# Fitting a helical minibinder to ribosomal protein uS9

The site on the eukaryotic small ribosomal subunit protein uS9 poses a problem of mixed chemistry. Its strands display nonpolar side chains among arginines and small polar residues, and a nearby helix adds further positive charge. A binder has to cover this surface while compensating for the water it displaces from the charged and polar groups.

Target sequence: MTSTVQSVQTFGRKKTATAVAHCKKGQGLIKVNGRPLEFLEPQILRIKLQEPLLLVGKERFQDVDIRIRVSGGGHVAQIYAVRQALAKALVAYYHKYVDEQSKRELKNIFAAYDKSLLVADPRRRESKKFGGPGARARYQKSYR

Starting minibinder, 64 residues: GAREVRRAIRNVIILAIQLNNIFKLAEEDEEDDEEMYRNPAREFTEELIEDIEDLIDAIRRFLQ

Modelled complex:
């Protein structure tokens, strides 16, 4: 019987840009489209990519390897998609393989700084929650 | 109204493009790691189905 490597897959997106992340137990390697995180262009946006590491500390990433692929959109949109995939990957890994309290701490730190790290664009506002006649059927009149 | 339908159309288009990007990445992946893309593809497909259903509902409301 072969042991299964501890891994999770997550994704991030911004406009049409799509990033996919594979996070597995490892030694702290983070690559985007085959290149280490530190070498991504444009340089001014490199700090945006590093926000998840800076917010929770690089030590939280030391036990995982994260491979990210990104396509679509422009350079800025891709950076935002990648940073979202990265943050979600760490949270998902802690949720599945570490513990709930550590996962909540990470999630709270990311959400307090920038909700877009964990949540895609709000194009899916509450429309399907209140669409159609079903809302009227749930409201009951007074029994008078 | 017409604005509601057009927004629903745009949502479907954006999600279809995002889904196409996932399959493009899977096709181009030199490590041939299709498992990396299966969960994202599944989740985007489920969202696309929801967006299509929302579009159909919006069209039906407009045509009433």

All structures and effects on binding described here come from computation, not from experiment. Each step makes one or more swaps in the binder and is compared with the reference, the best design up to that point. The starting design is the first reference, and it meets the target with two helices and the loop between them.

## Step 1: E47D

The modeled complex suggests that E47D does not appreciably change binding. In the reference, this helix 2 glutamate forms salt bridges with target R13 and R123. The shorter aspartate keeps only the bridge to R13, so the second appears dispensable. The swap is not carried forward.

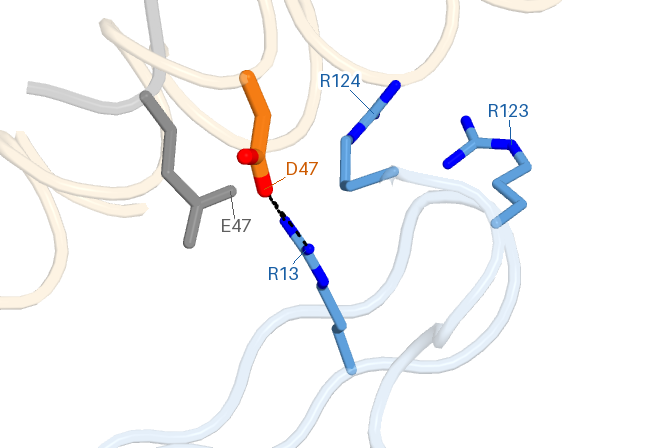
E47D is shown with the old side chain in gray, the new one in orange, and target R13, R123 and R124 in blue. Each close-up shows one of several predicted models, with close polar atoms joined by dashes; some don't hold up in repeat predictions, and the text doesn't count them.

## Step 2: N21R

In the N21R variant, predicted binding is weaker than in the reference. N21, on helix 1, hydrogen-bonds to the backbone of target T16 and rests against target S71. The variant cannot be placed reliably, so its contacts are unknown, but arginine may be too long for this close polar fit. N21 stays.

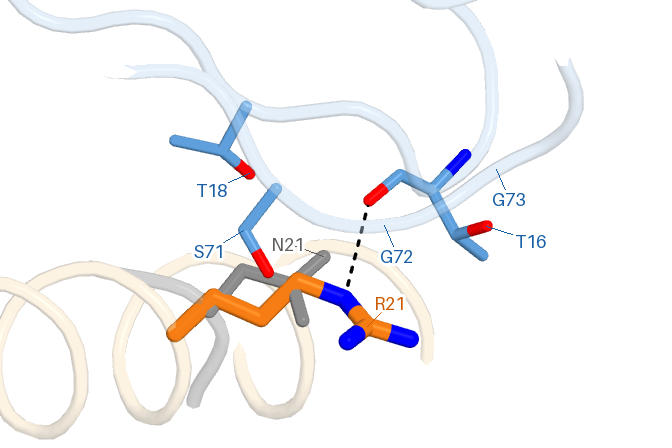
N21R is shown beside target T16, T18, S71, G72 and G73.

## Step 3: F44K

Binding under F44K is predicted to be impaired. The phenylalanine on helix 2 lies against target F11, R13 and T18, whereas the lysine variant has no dependable modeled position. Losing a nonpolar ring and bringing positive charge toward R13 are both plausible costs. The reference is unchanged.

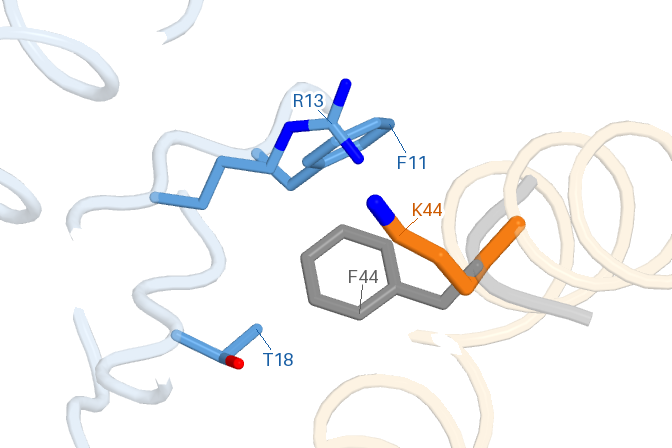
F44K is shown with target F11, R13 and T18.

## Step 4: N39R

Modeling suggests that N39R leaves binding about where it was. N39, on helix 2, has no stable contact with the target, and arginine only grazes target Q9. Binder E47 also gains a salt bridge to target R124, without evident benefit. The swap is not adopted at this step.

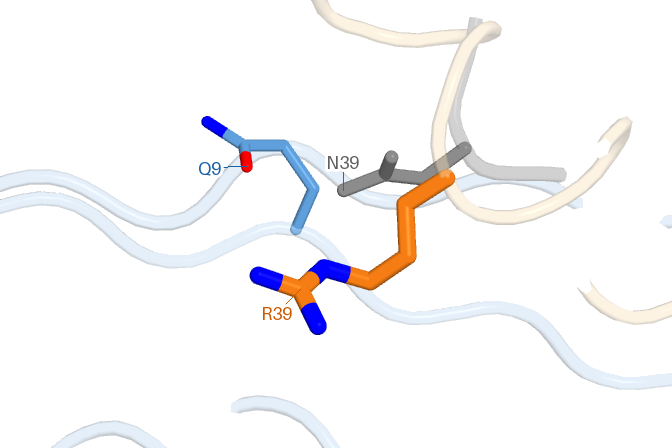
N39R is shown near target Q9.

## Step 5: Q18E

The Q18E variant is expected to bind about as strongly as the reference. On helix 1, Q18 hydrogen-bonds to target R13 and the backbone of target K15, and touches target T16. Glutamate instead forms salt bridges with target R13 and R124, while binder N21 gains a hydrogen bond to target T18. One set of polar contacts seems to offset the other, and Q18 is retained.

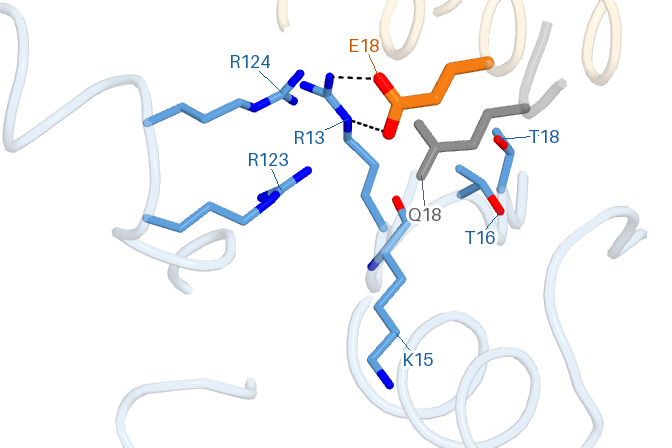
Q18E is shown among target R13, K15, T16, T18, R123 and R124.

## Step 6: Q18T, L25V and D33Y

Under Q18T, L25V and D33Y together, computed binding is severely impaired. In the reference, Q18 supplies hydrogen bonds, L25 on helix 1 covers target R69, V70 and S71, and loop residue D33 brushes target H22 and R67. The variant yields no trustworthy complex. Threonine and valine are shorter than the residues they replace and, being beta-branched, less suited to a helix, while tyrosine removes a negative charge near R67. Any of these changes could contribute, and none is kept.

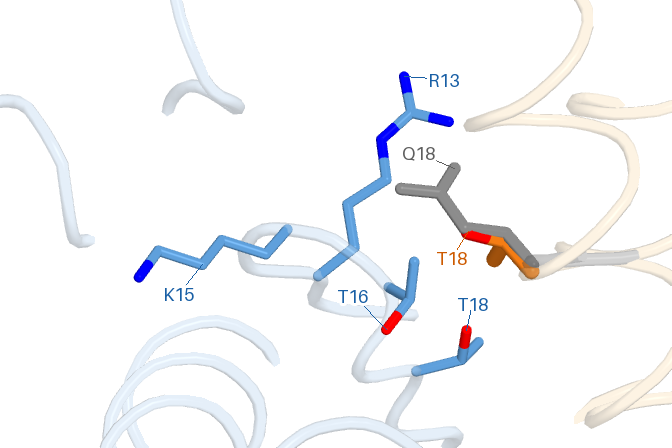
Q18T is shown with target R13, K15, T16 and T18, with the variant laid onto the earlier design's pose.

## Step 7: D33E

The model indicates that D33E has little effect on binding. The loop aspartate makes only glancing contact with target H22 and R67, and glutamate finds no lasting partner. The charge is conserved and there is little contact to lose, which may explain the tolerance. D33 remains.

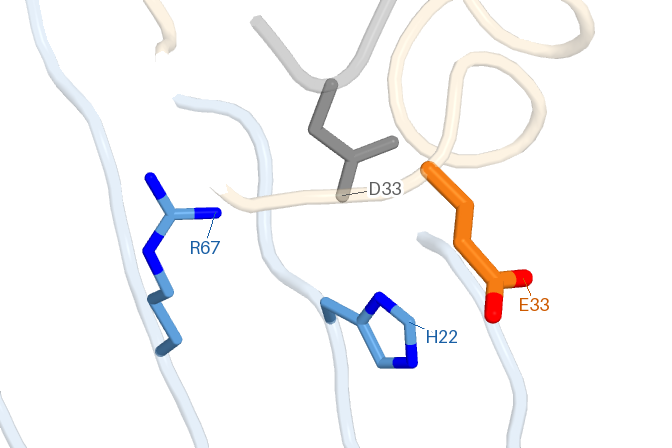
D33E is shown near target H22 and R67.

## Step 8: E27A, E34L and N39R

In the variant with E27A, E34L and N39R, predicted binding is stronger than in the reference. Position 27 on helix 1 and position 34 on helix 2 make no persistent target contact before or after. R39 now hydrogen-bonds to the backbone of target Q9, while binder M36 loses contact with target R67.

N39R alone is neutral in step 4, so the gain appears to need at least one of the other swaps. Alanine and leucine both favor helices and might steady the binder, but the contacts do not settle the cause. All three swaps enter the new reference.

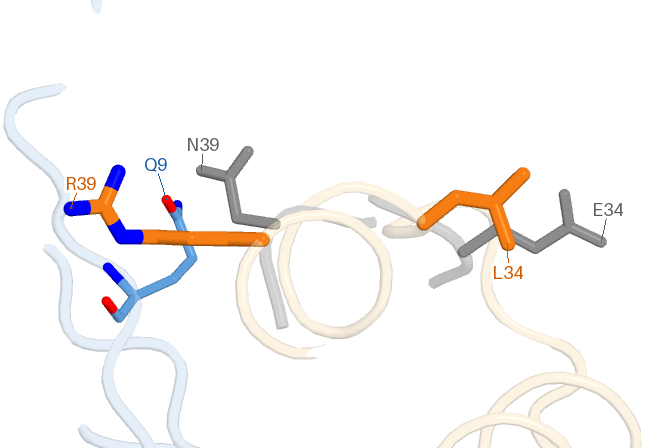
N39R and E34L are shown with target Q9.

## Step 9: F44K

Modeled binding under F44K, now made in the updated reference, is greatly impaired. Lysine still touches target F11, but it gives up the ring's packing against target R13 and T18 and puts its positive charge close to R13. Elsewhere, binder Q18 and R39 lose hydrogen bonds to target T18 and Q9, respectively, and binder E28 loses a salt bridge to target R69, although binder M36 regains target R67. Charge repulsion and poorer packing plausibly unsettle the wider interface. The swap is discarded.

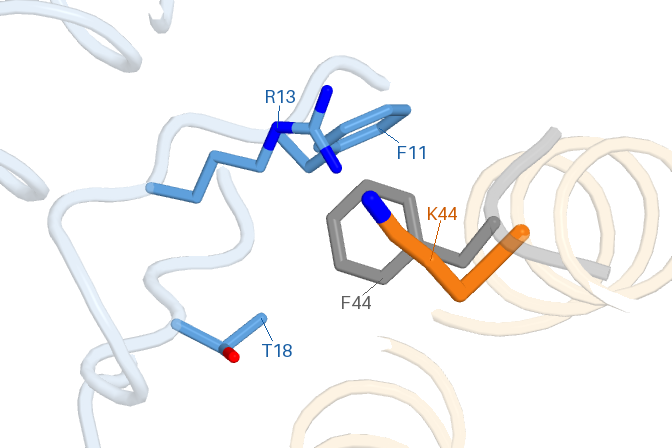
F44K is shown against target F11, R13 and T18.

## Step 10: N21R

The modeled complex suggests that N21R loosens binding in this reference too. Arginine lies along target S71 and G72 but lacks asparagine's hydrogen bond to the target T16 backbone. Binder Q18 also loses its backbone hydrogen bond with target T18, while binder M36 gains contact with target R69. The added packing apparently fails to repay the lost hydrogen bonds, so N21 stays.

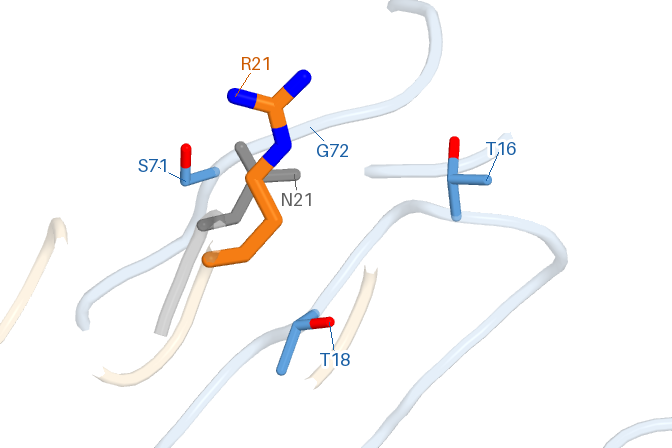
N21R is shown with target T16, T18, S71 and G72.

## Step 11: E47F, R60Q and R61I

With E47F, R60Q and R61I, all on helix 2, computed binding is far weaker than in the reference. E47 pairs with target R13, whereas neither binder arginine engages the target consistently. The variant's placement is too uncertain to assign contacts. Losing the salt bridge is a reasonable suspect, but effects of the other two swaps on the binder itself cannot be excluded. All three are dropped.

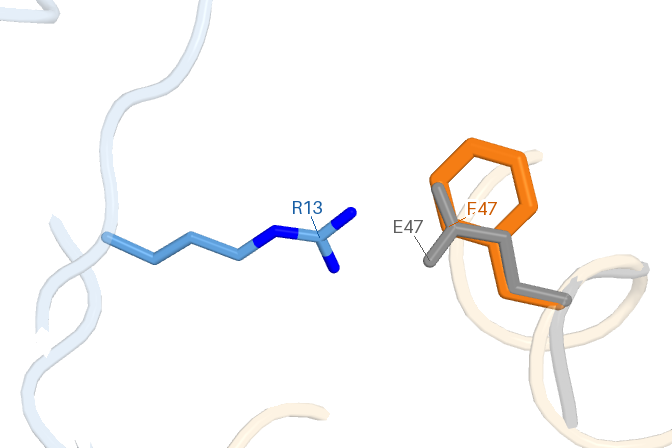
E47F is shown beside target R13, with the variant superimposed on the earlier design's pose.

## Step 12: L25E

Binding under L25E is predicted to be sharply impaired. Leucine sits against the target strand at R69, V70 and S71, and no reliable complex emerges with glutamate. Although an acid might seem a natural partner for R69, this position probably needs nonpolar bulk, since shielding a carboxylate from water is costly. L25 is retained.

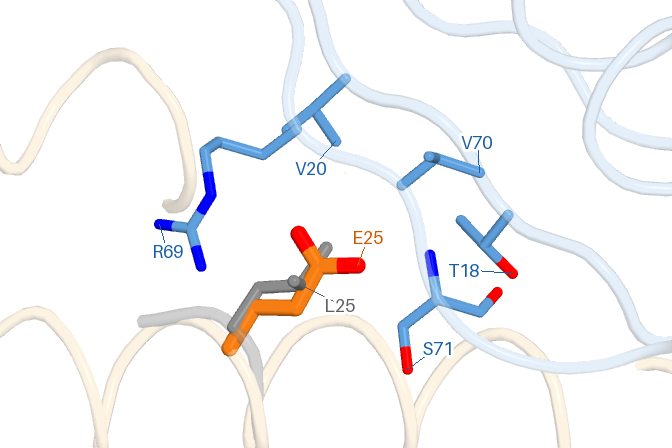
L25E is shown with target T18, V20, R69, V70 and S71, with the variant overlaid on the earlier design's pose.

## Step 13: E35L

Modeling suggests that E35L makes no real difference to binding. On helix 2, glutamate only skims target Q9, and leucine settles against it more fully. At the same time, binder R39 loses its hydrogen bond to the Q9 backbone. The two changes may cancel, or both may matter little. The reference stands.

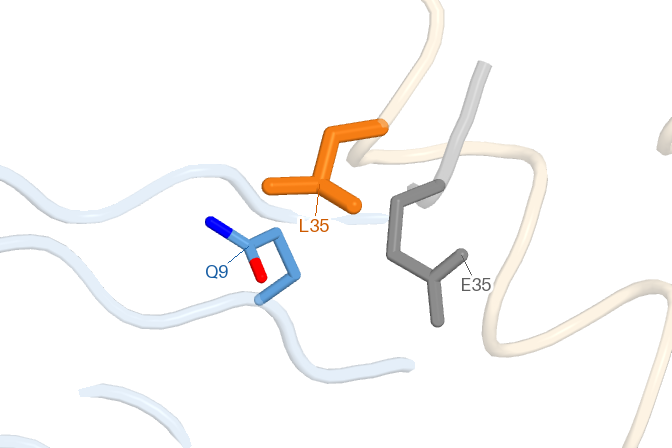
E35L is shown next to target Q9.

## Step 14: F44M

The F44M variant is predicted to bind more strongly than the reference. Methionine keeps the contact with target F11 but, in this model, not those with target R13 and T18. Packing grows elsewhere: binder N21 meets target T18, and binder M36 meets target R67 and R69. Binder R39 loses its hydrogen bond to the target Q9 backbone.

A flexible nonpolar chain may let the helices settle more closely than the rigid ring does. Lysine is flexible too, so its poor showing here likely reflects its charge. F44M joins the reference.

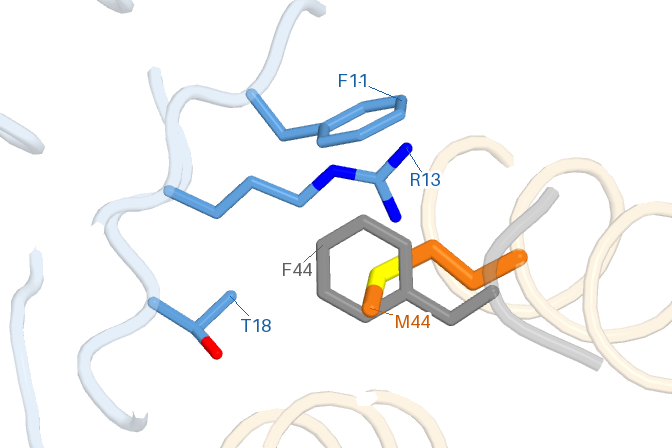
F44M is shown with target F11, R13 and T18.

## Step 15: I17H, Q18T and R39I

Under I17H, Q18T and R39I, modeled binding is heavily impaired. On helix 1, histidine loses isoleucine's contact with target T16. The new threonine touches target R13 and T18 but lacks glutamine's hydrogen bonds with target K15 and T18 and its contact with T16. Isoleucine at position 39 still meets target Q9, without a hydrogen bond. Binder N21 also loses a hydrogen bond to the target S71 backbone, and binder D51 a salt bridge to target R125.

Erosion of this polar network is a likely cause. Q18T also appears in step 6 but is never tested alone, so its share is unknown. None of the swaps is kept.

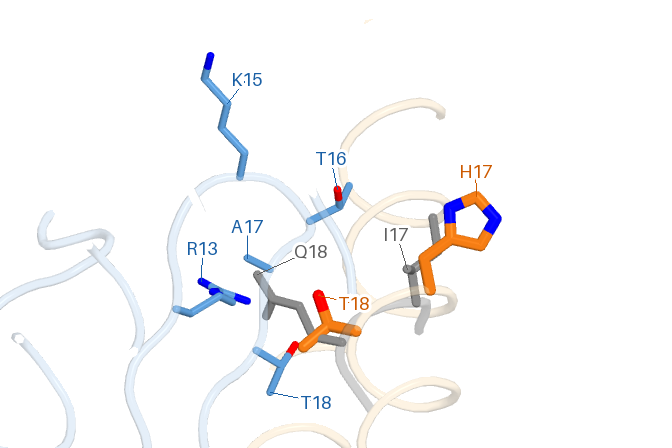
Q18T and I17H are shown with target R13, K15, T16, A17 and T18.

## Step 16: E47D

The model again suggests that E47D leaves binding essentially unchanged. Glutamate now bridges target R13 and R125, and aspartate holds only R13. As in step 1, an acid that reaches R13 seems sufficient. The reference keeps E47.

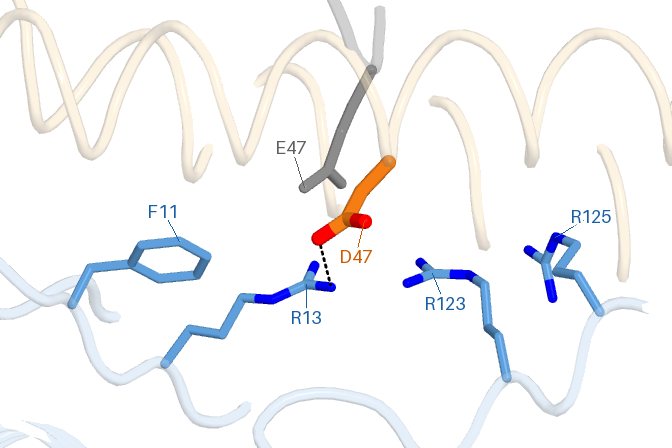
E47D is shown among target F11, R13, R123 and R125.

## Step 17: I13T

In the I13T variant, expected binding is about as strong as in the reference. Neither side chain at this helix 1 position makes sustained contact with the target. Binder E47 loses its salt bridge to target R125, a further sign that this bridge contributes little. The swap is not carried forward.

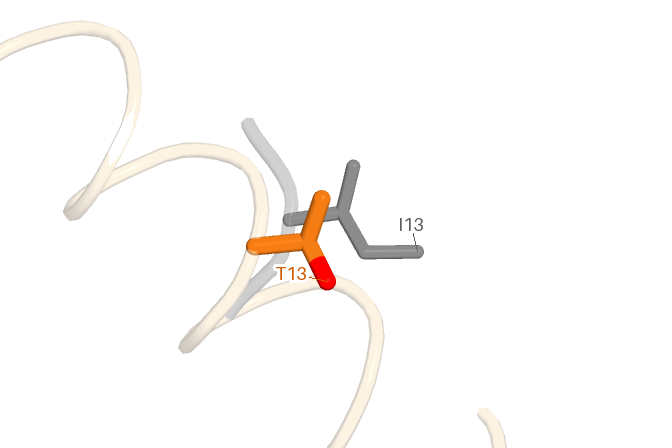
I13T is shown with no target residue close enough to be drawn.

## Step 18: L15T

Binding under L15T is predicted to be improved. The helix 1 leucine scarcely reaches target R13, whereas threonine hydrogen-bonds to target R124. Binder P40 gains packing against target Q9 as binder R39 loses it, and binder E28 loses its salt bridge to target R69. A small hydroxyl-bearing side chain probably suits these charged surroundings better than a leucine with little to cover. L15T is adopted.

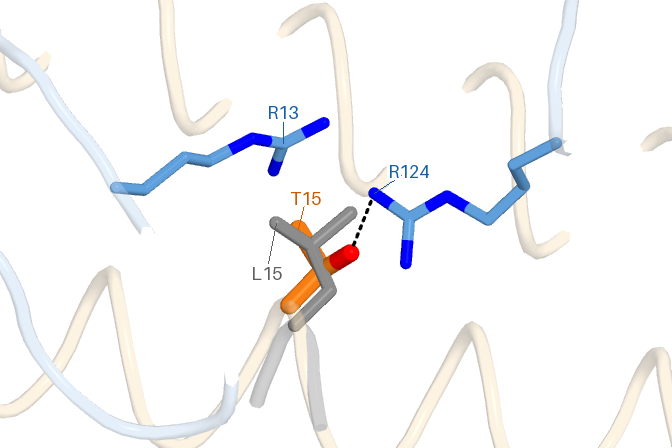
L15T is shown with target R13 and R124.

## The resulting design

The best design overall carries L15T, E27A, E34L, N39R and F44M. Its predicted binding is far better than that of the starting design, and its interface is modeled with confidence.

Final sequence: GAREVRRAIRNVIITAIQLNNIFKLAAEDEEDDLEMYRRPAREMTEELIEDIEDLIDAIRRFLQ

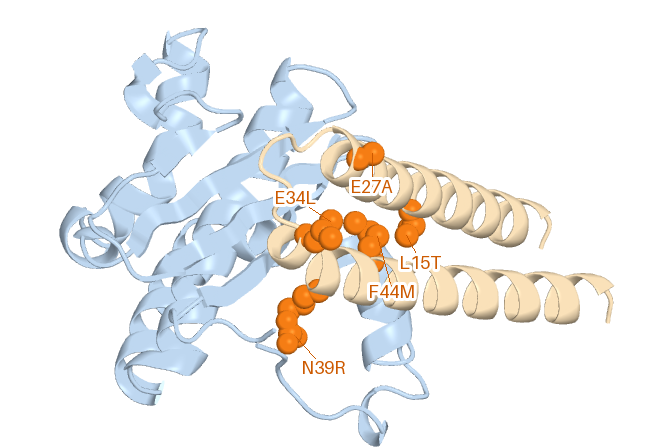
The whole final complex is shown with the target in pale blue, the binder in pale orange, and side chains that differ from the start as orange spheres.

## What this target wants from a binder

The predictions favor nonpolar side chains over the target's strands. Binder L25 covers target R69 to S71, M36 spans target V20 to H22 and R67 to R69, and P40 and M44 meet target F11. At position 44, methionine is preferred to phenylalanine, and both to lysine. The roles of M36 and P40 rest on modeled contacts alone, since neither is swapped.

Beside this patch, the models favor polar side chains that fit closely. Binder Q18 and N21 hydrogen-bond in and around the target's K15–T16 loop, though glutamate is tolerated at position 18. Threonine at binder position 15 provides a partner for target R124.

Acidic residues meet the surrounding positive charge. In the binder loop, D29 pairs with target R67 and R69, and D33 with R67. On helix 2, either glutamate or aspartate at position 47 serves target R13, while E50, D51 and D54, all untested, face target R124, R125 and K128.

The predictions argue against lysine at binder position 44, glutamate at 25 and arginine at 21. Threonine at 18 and loss of the acid at 47 also warrant caution, although that evidence comes only from combined swaps. Overall, the favored binder keeps its packing positions uncharged, preserves its hydrogen bonds to the target backbone, and places its acids around the edge of that contact.